The surface covered by the binder is made mostly of loops, which present aromatic and other nonpolar side chains with a few charged groups among them. It belongs to a permuted papain-like amidase of the YaeF/YiiX (C92) family from Paenibacillaceae, and the sequence used may be a single domain of that enzyme.

Target sequence: MAKYPGTAIEMKAGDVLYSKKSLSTYFVGHVAIVGKSLNVYHAYPYGPGRTEGIDTYVASFANGDTISILRRGDGGTEAGVWAKNHINDIEKYYFNMDLDNVKLNYCSKFVWQAYIYAYNIDISDRNLTLKSRATHIYPDQIRDSSKLSLQGSIKVKK

The starting design is a helical minibinder of 89 residues: MSFRRRINELKEFIRFILQNASDMIDFLSKKTKGKDKKTLKLIRKIVEKLMKRLEKSTDEEELEIMLEKPNKMMEILMKMMMELKKKKQ

Predicted complex (target, then binder):
Amino acid sequence: MAKYPGTAIEMKAGDVLYSKKSLSTYFVGHVAIVGKSLNVYHAYPYGPGRTEGIDTYVASFANGDTISILRRGDGGTEAGVWAKNHINDIEKYYFNMDLDNVKLNYCSKFVWQAYIYAYNIDISDRNLTLKSRATHIYPDQIRDSSKLSLQGSIKVKK
Amino acid sequence: MSFRRRINELKEFIRFILQNASDMIDFLSKKTKGKDKKTLKLIRKIVEKLMKRLEKSTDEEELEIMLEKPNKMMEILMKMMMELKKKKQ
């Protein structure tokens, strides 16, 4: 079974990778989601959504950065599948209040969408739906989700 | 969601984006020269103007329209950050 680099933690579909505000996360913070093939899917600045292997994802961070591994206890395979199936629907990285817009997306909204579409679960713990208006998803809200448990962290070493 | 709560949510989101832009400007200003530094000074002035306008606004439509400039500024700043990262490799 594949493990996250530098850890004893098995990689599982639906895992959410969280990183705090830093130079590596453009002072915004970042989240990504792991799919069934163990690729990492995320809305990333400069163009459409990004698909990459875990080693490539980790390589985009600086020495000393951490990546937290969050996991849903009841499983996350369907969220990971959703993410794979929709990563190429992302056309532009864009901050907006439209929770159902996949084409104009940002890192935390895309991961939130994976869980709402797959399981009808609001991982921001705010009773939001796709029809909720005038709201947004922050990476820290996903980090603090009651529906995800911290498994550990990758400590980036270069 | 109540009208007042929606306004506060919109303002918080815009403030978040503007604050992140300011952090990027602070970092990039120390690392850039010439044309890019002039661009950063221009963007900082726009951020300051938008922050003042944001704090005074009580209009949901104005706040939704206001998102366009912060998104454009973030795109420029993120592009500069990416170019800087490539040079260090």
């Amino acid at each position: 079974m594949a493990k996250y680099p530098g850890t004893a933690i098995e990689m599982k579909a639906g895992d959410v990778l969280y990183s705090k505000k830093s130079l590596s996360t453009y002072f915004v913070g970042h989240v990504a989601i792991v799919g069934k093939s163990l690729n990492v899917y995320h809305a990333y600045p400069y163009g459409p959504g990004r698909t990459e292997g875990i080693d490539t994802y980790v390589a985009s961070f600086a020495n000393g950065d951490t990546i937290s591994i969050l996991r849903r206890g009841d499983g996350g395979t369907e969220a990971g599948v959703w993410a794979k199936n929709h990563i190429n629907d992302i056309e532009k990285y864009y901050f907006n209040m439209d929770l159902d817009n996949v084409k104009l997306n940002y890192c935390s909204k895309f991961v939130w969408q994976a869980y709402i579409y797959a399981y009808n679960i609001d991982i921001s713990d705010r009773n939001l739906t796709l029809k909720s208006r005038a709201t947004h998803i922050y990476p820290d809200q996903i980090r603090d989700s009651s529906k995800l448990s911290l498994q550990g962290s990758i400590k980036v070493k270069k | 969601m109540s009208f007042r709560r929606r306004i506060n949510e919109l303002k918080e989101f815009i403030r978040f984006i503007l604050q992140n832009a300011s952090d990027m400007i602070d970092f990039l200003s120390k690392k850039t020269k010439g044309k890019d530094k002039k661009t950063l000074k221009l963007i900082r002035k726009i951020v300051e103007k938008l922050m003042k306008r944001l704090e005074k606004s009580t209009d949901e439509e104005e706040l939704e329209i206001m998102l366009e400039k912060p998104n454009k500024m973030m795109e420029i700043l993120m592009k500069m950050m990416m170019e800087l990262k490539k040079k260090k490799q």

The binder meets the target through its first and third helices. The first runs from the target's Arg126 and Ala134, past Phe95, to Phe27, while the third lies along the target's Tyr94, Phe95, Tyr26 and Tyr46. All structures and effects on binding described here are computed, and none is measured. Each candidate is compared with the baseline, the best design up to that point.

The first candidate has asparagine in place of the binder's Gln89, and it is predicted to bind as tightly as the baseline. This terminal loop residue makes no lasting contact with the target in either form, so shortening its amide side chain would be expected to matter little. Elsewhere, the binder's Met78 loses contact with the target's Phe95. The edit is not kept.

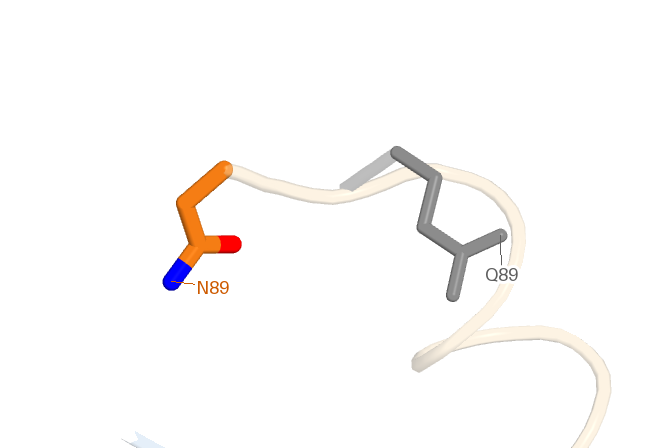
Asparagine in place of Gln89, with the old binder laid onto the new pose and the old side chain gray and the new orange; target residues, blue in these close-ups, are too distant to be drawn here. Only one of the repeated predictions is pictured each time, with dashes for its possible hydrogen bonds; the text counts only contacts that most of the models share.

With valine in place of Leu10 and methionine in place of Asn20, the predicted result is parity with the baseline. Both edits lie in the first helix. Valine preserves the leucine's contacts with the target's Met97 and Ala134. Methionine gives up a hydrogen bond to the target's Lys21, stays against Val28 and reaches Phe95, while the binder's Phe16 leaves Val28. Gains and losses may cancel, but the two edits cannot be judged separately, and neither is retained.

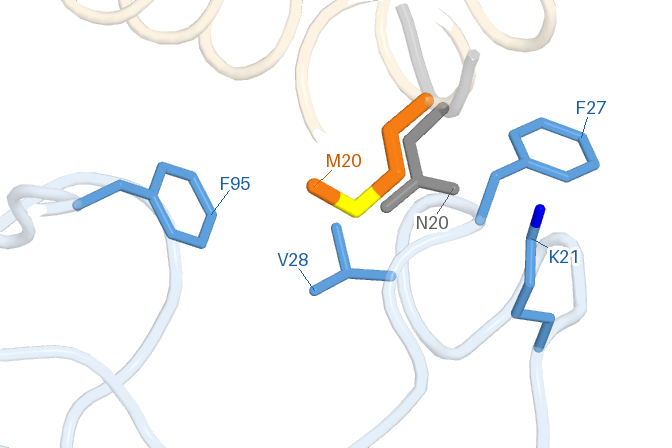
Methionine in place of Asn20, with the target's Lys21, Phe27, Val28 and Phe95.

The complex with lysine in place of Asp23 is modelled as binding more tightly than the baseline. The aspartate, in the first helix, forms a salt bridge with the target's Lys21 and rests against the target's Phe27; lysine keeps only the contact with the ring. Also lost are the binder's Glu9 salt bridge to Arg126, its Asn20 hydrogen bond to Lys21 and its Met81 contact with the target's Phe27. These losses do not explain the gain, although they suggest that the charge pair at position 23 is dispensable. Lys23 enters the baseline.

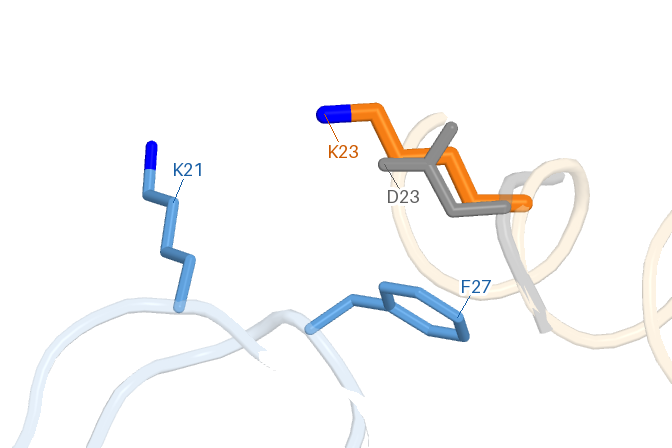
Lysine in place of Asp23, with the target's Lys21 and Phe27.

If this new baseline is given asparagine in place of Gln89, it is expected to bind just as strongly. The end of the chain still has no stable contact with the target, and glutamine stays.

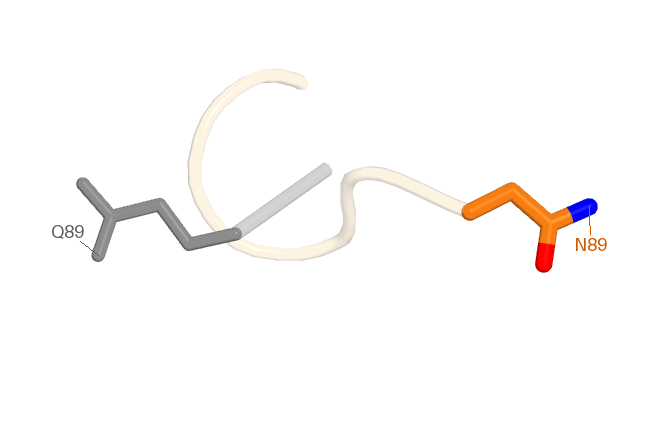
Asparagine in place of Gln89, with the old binder laid onto the new pose and no target residue near enough to draw.

Predicted affinity with glutamine in place of Glu68 turns out essentially unchanged. Both side chains only graze the target's Tyr94 from the third helix, so the negative charge appears to count for little here. The edit is set aside.

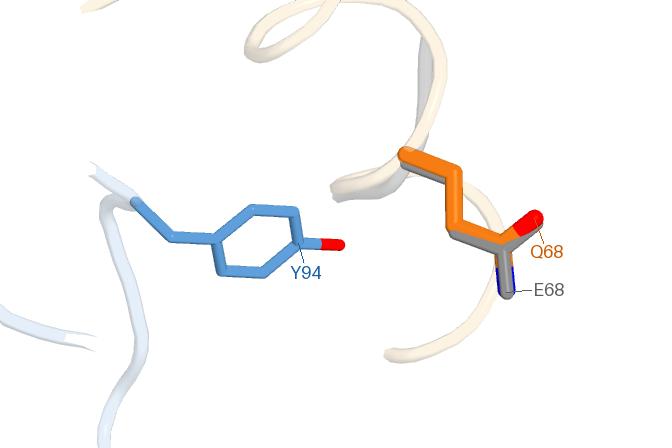
Glutamine in place of Glu68, beside the target's Tyr94.

The next candidate places valine at Met78, and it is predicted to be a tighter binder than the baseline. Either residue sits against the target's Tyr26 and Pro45 from the third helix. With valine, the binder's Lys85 gains a hydrogen bond to the backbone of the target's Ser60, while the Phe27 rings of the two proteins part. A short, branched side chain may fill this nonpolar site with less flexibility to lose than methionine. Val78 is carried forward.

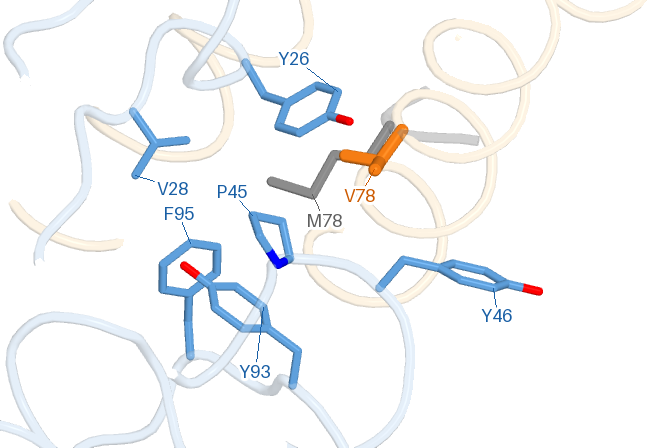
Valine in place of Met78, with the target's Tyr26, Val28, Pro45, Tyr46, Tyr93 and Phe95.

For asparagine in place of Gln89, now alongside Lys23 and Val78, the computed result is parity with the baseline. Once more neither residue engages the target, and the baseline stands.

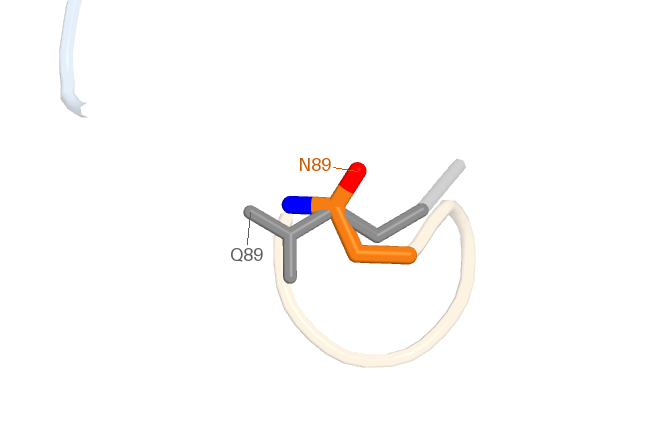
Asparagine in place of Gln89, with no target residue close enough to appear.

The variant with threonine in place of Glu9 is predicted to bind about as tightly as the baseline. In this baseline the glutamate lies against the target's His136, whereas the shorter threonine merely brushes Met97, Ala134, Thr135 and His136. This part of the first helix seems to tolerate a looser contact, but the edit offers no advantage and is dropped.

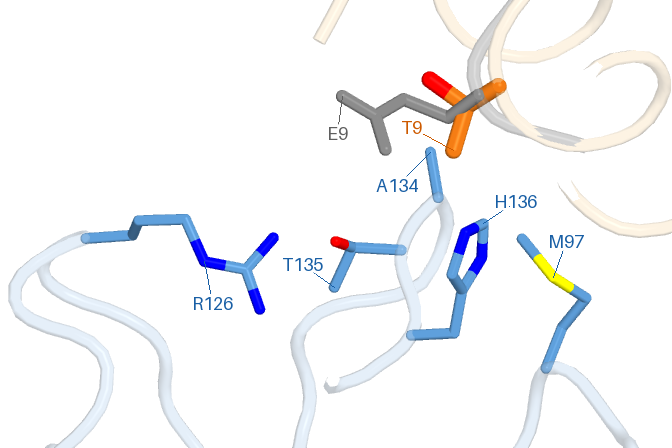
Threonine in place of Glu9, with the target's Met97, Arg126, Ala134, Thr135 and His136.

If the binder takes lysine in place of Leu67, it is expected to bind far less strongly. The leucine, in the third helix, only lightly touches the target's Phe95 and Asn96, and lysine makes no persistent contact. Beyond the edited site, the binder's Phe13 loses the target's Asn96 and Met97. New contacts from the binder's Glu9 to Ala134 and from its Glu68 to Tyr94, the latter a hydrogen bond, evidently do not compensate. Leucine may support the nonpolar packing around Phe13 in a way that a charged side chain cannot, and it is retained.

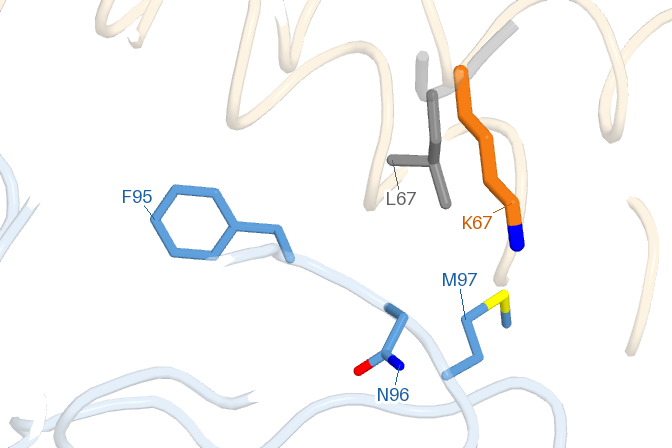
Lysine in place of Leu67, with the target's Phe95, Asn96 and Met97.

Computed affinity with valine in place of Glu75 turns out much lower. Glutamate reaches from the third helix to lie against the target's Tyr46; valine loses that contact and only skims Pro45 and Tyr93. Reach may matter more here than nonpolar character, and valine is also less suited to a helix, although the contacts alone hardly account for so large a loss. Glu75 remains.

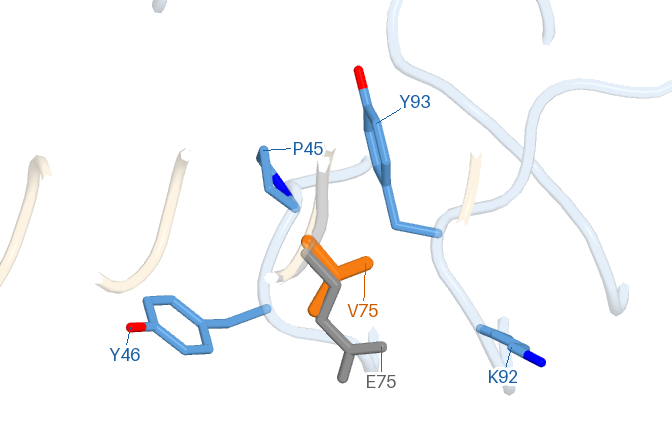
Valine in place of Glu75, with the target's Pro45, Tyr46, Lys92 and Tyr93.

Serine in place of Glu12 and phenylalanine in place of Met74 are evaluated together, and the resulting binder is predicted to be tighter than the baseline. Position 12, in the first helix, has only a glancing contact with the target's Tyr138 before and after. At position 74, in the third helix, methionine's marginal contacts with the target's Val28 and Phe95 become close packing. A broad ring plausibly fills this nonpolar space better, but neither edit is tested alone, so the gain belongs to the pair. Both are adopted.

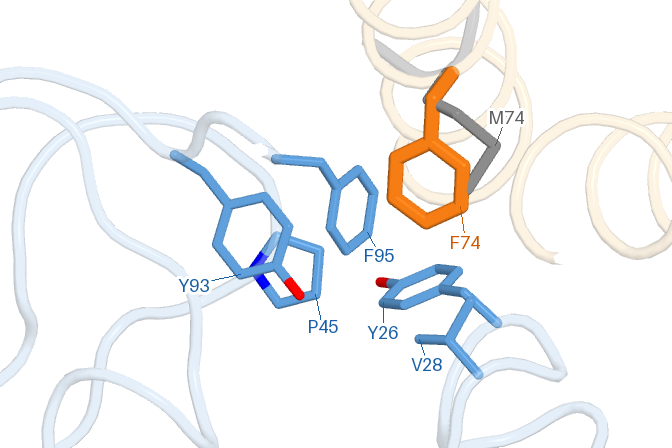
Phenylalanine in place of Met74, with the target's Tyr26, Val28, Pro45, Tyr93 and Phe95.

With phenylalanine in place of Asn71, the predicted result is a large loss relative to the baseline. Asparagine, in the third helix, fits against the target's Tyr94 and Phe95 and forms a hydrogen bond to the Phe95 backbone. The ring extends the packing to Lys92 and Tyr93 but cannot make that bond, and the binder's Phe13 loses the target's Asn96, Met97 and Tyr106. The likely reading is that a small amide positions the helix against this loop, whereas a bulky ring disturbs the neighbouring fit. The edit is rejected.

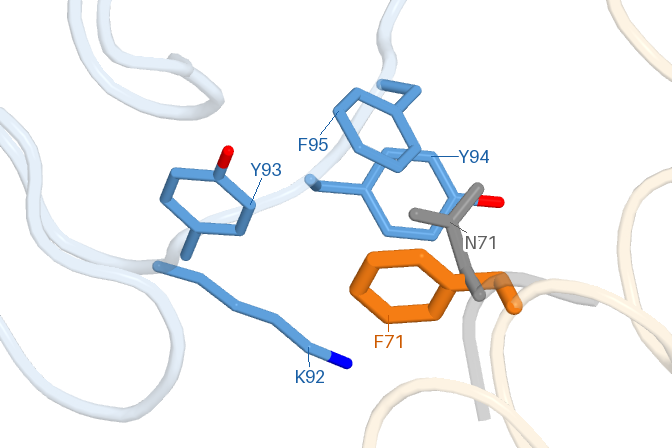
Phenylalanine in place of Asn71, with the target's Lys92, Tyr93, Tyr94 and Phe95.

The complex with leucine in place of Glu9 is modelled as about as tight as the baseline. Here the glutamate forms a salt bridge with the target's Arg126 and both packs against and hydrogen-bonds to His136. Leucine shows only a backbone hydrogen bond to His136. As with threonine, removing the carboxylate costs little, perhaps because water competes for such polar contacts. Glu9 is left in place.

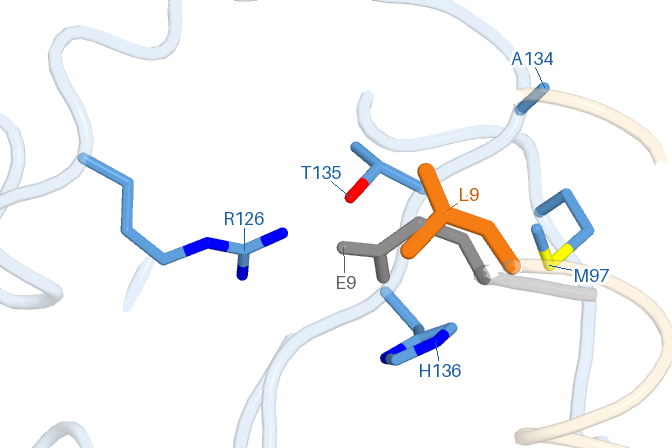
Leucine in place of Glu9, with the target's Met97, Arg126, Ala134, Thr135 and His136.

If the binder is given alanine in place of Asn20, it is expected to bind more strongly. Asparagine lies against the target's Phe27 and Val28, and alanine keeps only Phe27. Along the same helix, the binder's Glu9 gains a hydrogen bond to Thr135, and its Ser12 gains backbone and side-chain hydrogen bonds to Tyr138. A small residue that favors helices may let this segment settle closer to the target, which the larger methionine, tried earlier in a neutral pair, may not allow. Ala20 joins the baseline.

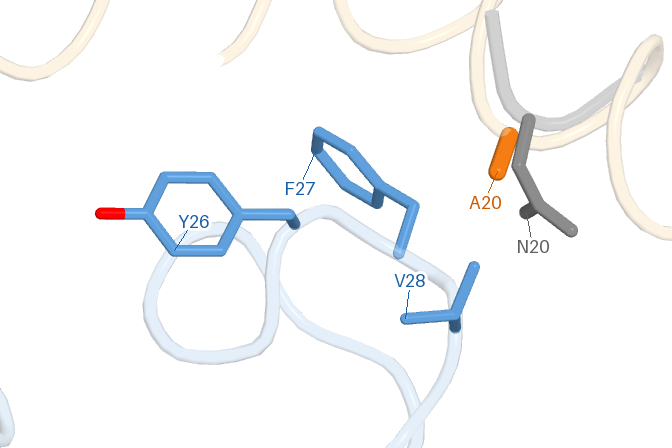
Alanine in place of Asn20, with the target's Tyr26, Phe27 and Val28.

Predicted affinity with alanine in place of Leu10 turns out about the same. Alanine still touches the target's Met97, and the binder's Leu67 now meets that residue too, possibly making up for the lost bulk. The edit is not adopted.

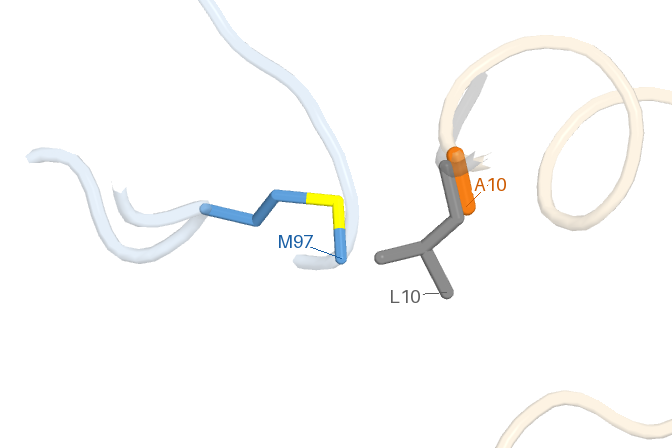
Alanine in place of Leu10, beside the target's Met97.

The best design overall therefore carries Ser12, Ala20, Lys23, Phe74 and Val78. Its interface is modelled with confidence, and it is predicted to bind far more tightly than the starting design.

Final sequence: MSFRRRINELKSFIRFILQAASKMIDFLSKKTKGKDKKTLKLIRKIVEKLMKRLEKSTDEEELEIMLEKPNKMFEILVKMMMELKKKKQ

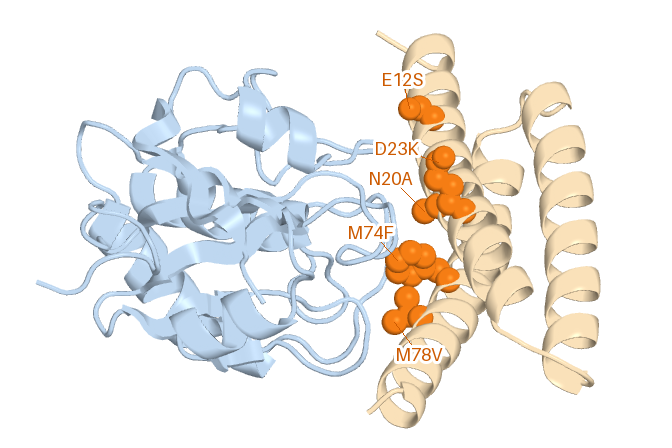
The whole final complex, with the target pale blue, the binder pale orange and the side chains that differ from the start as orange spheres.

The predictions favor a binder that encloses the target's Phe95 and covers the nonpolar loops beside it. In the first helix, Phe13 spans the target's Phe95, Asn96, Met97, Tyr106, His136 and Tyr138, flanked by the binder's Phe16, Ile17 and Met24, although none of these binder positions is varied. In the third, Phe74 lies among the target's Tyr26, Val28, Pro45, Tyr93 and Phe95, with a compact valine preferred at 78. Alanine is favored at 20 and lysine over aspartate at 23, while serine at 12, supported only jointly with Phe74, bonds to the target's Tyr138.

The predictions also favor keeping a nonpolar leucine at 67, a small hydrogen-bonding amide at 71 and the long glutamate at 75. Lysine, phenylalanine and valine, respectively, are the residues to avoid there. Binder positions 9, 10, 68 and 89 tolerate the edits tried, and the salt bridges to the target's Lys21 and Arg126 appear to matter less than a close fit around Phe95.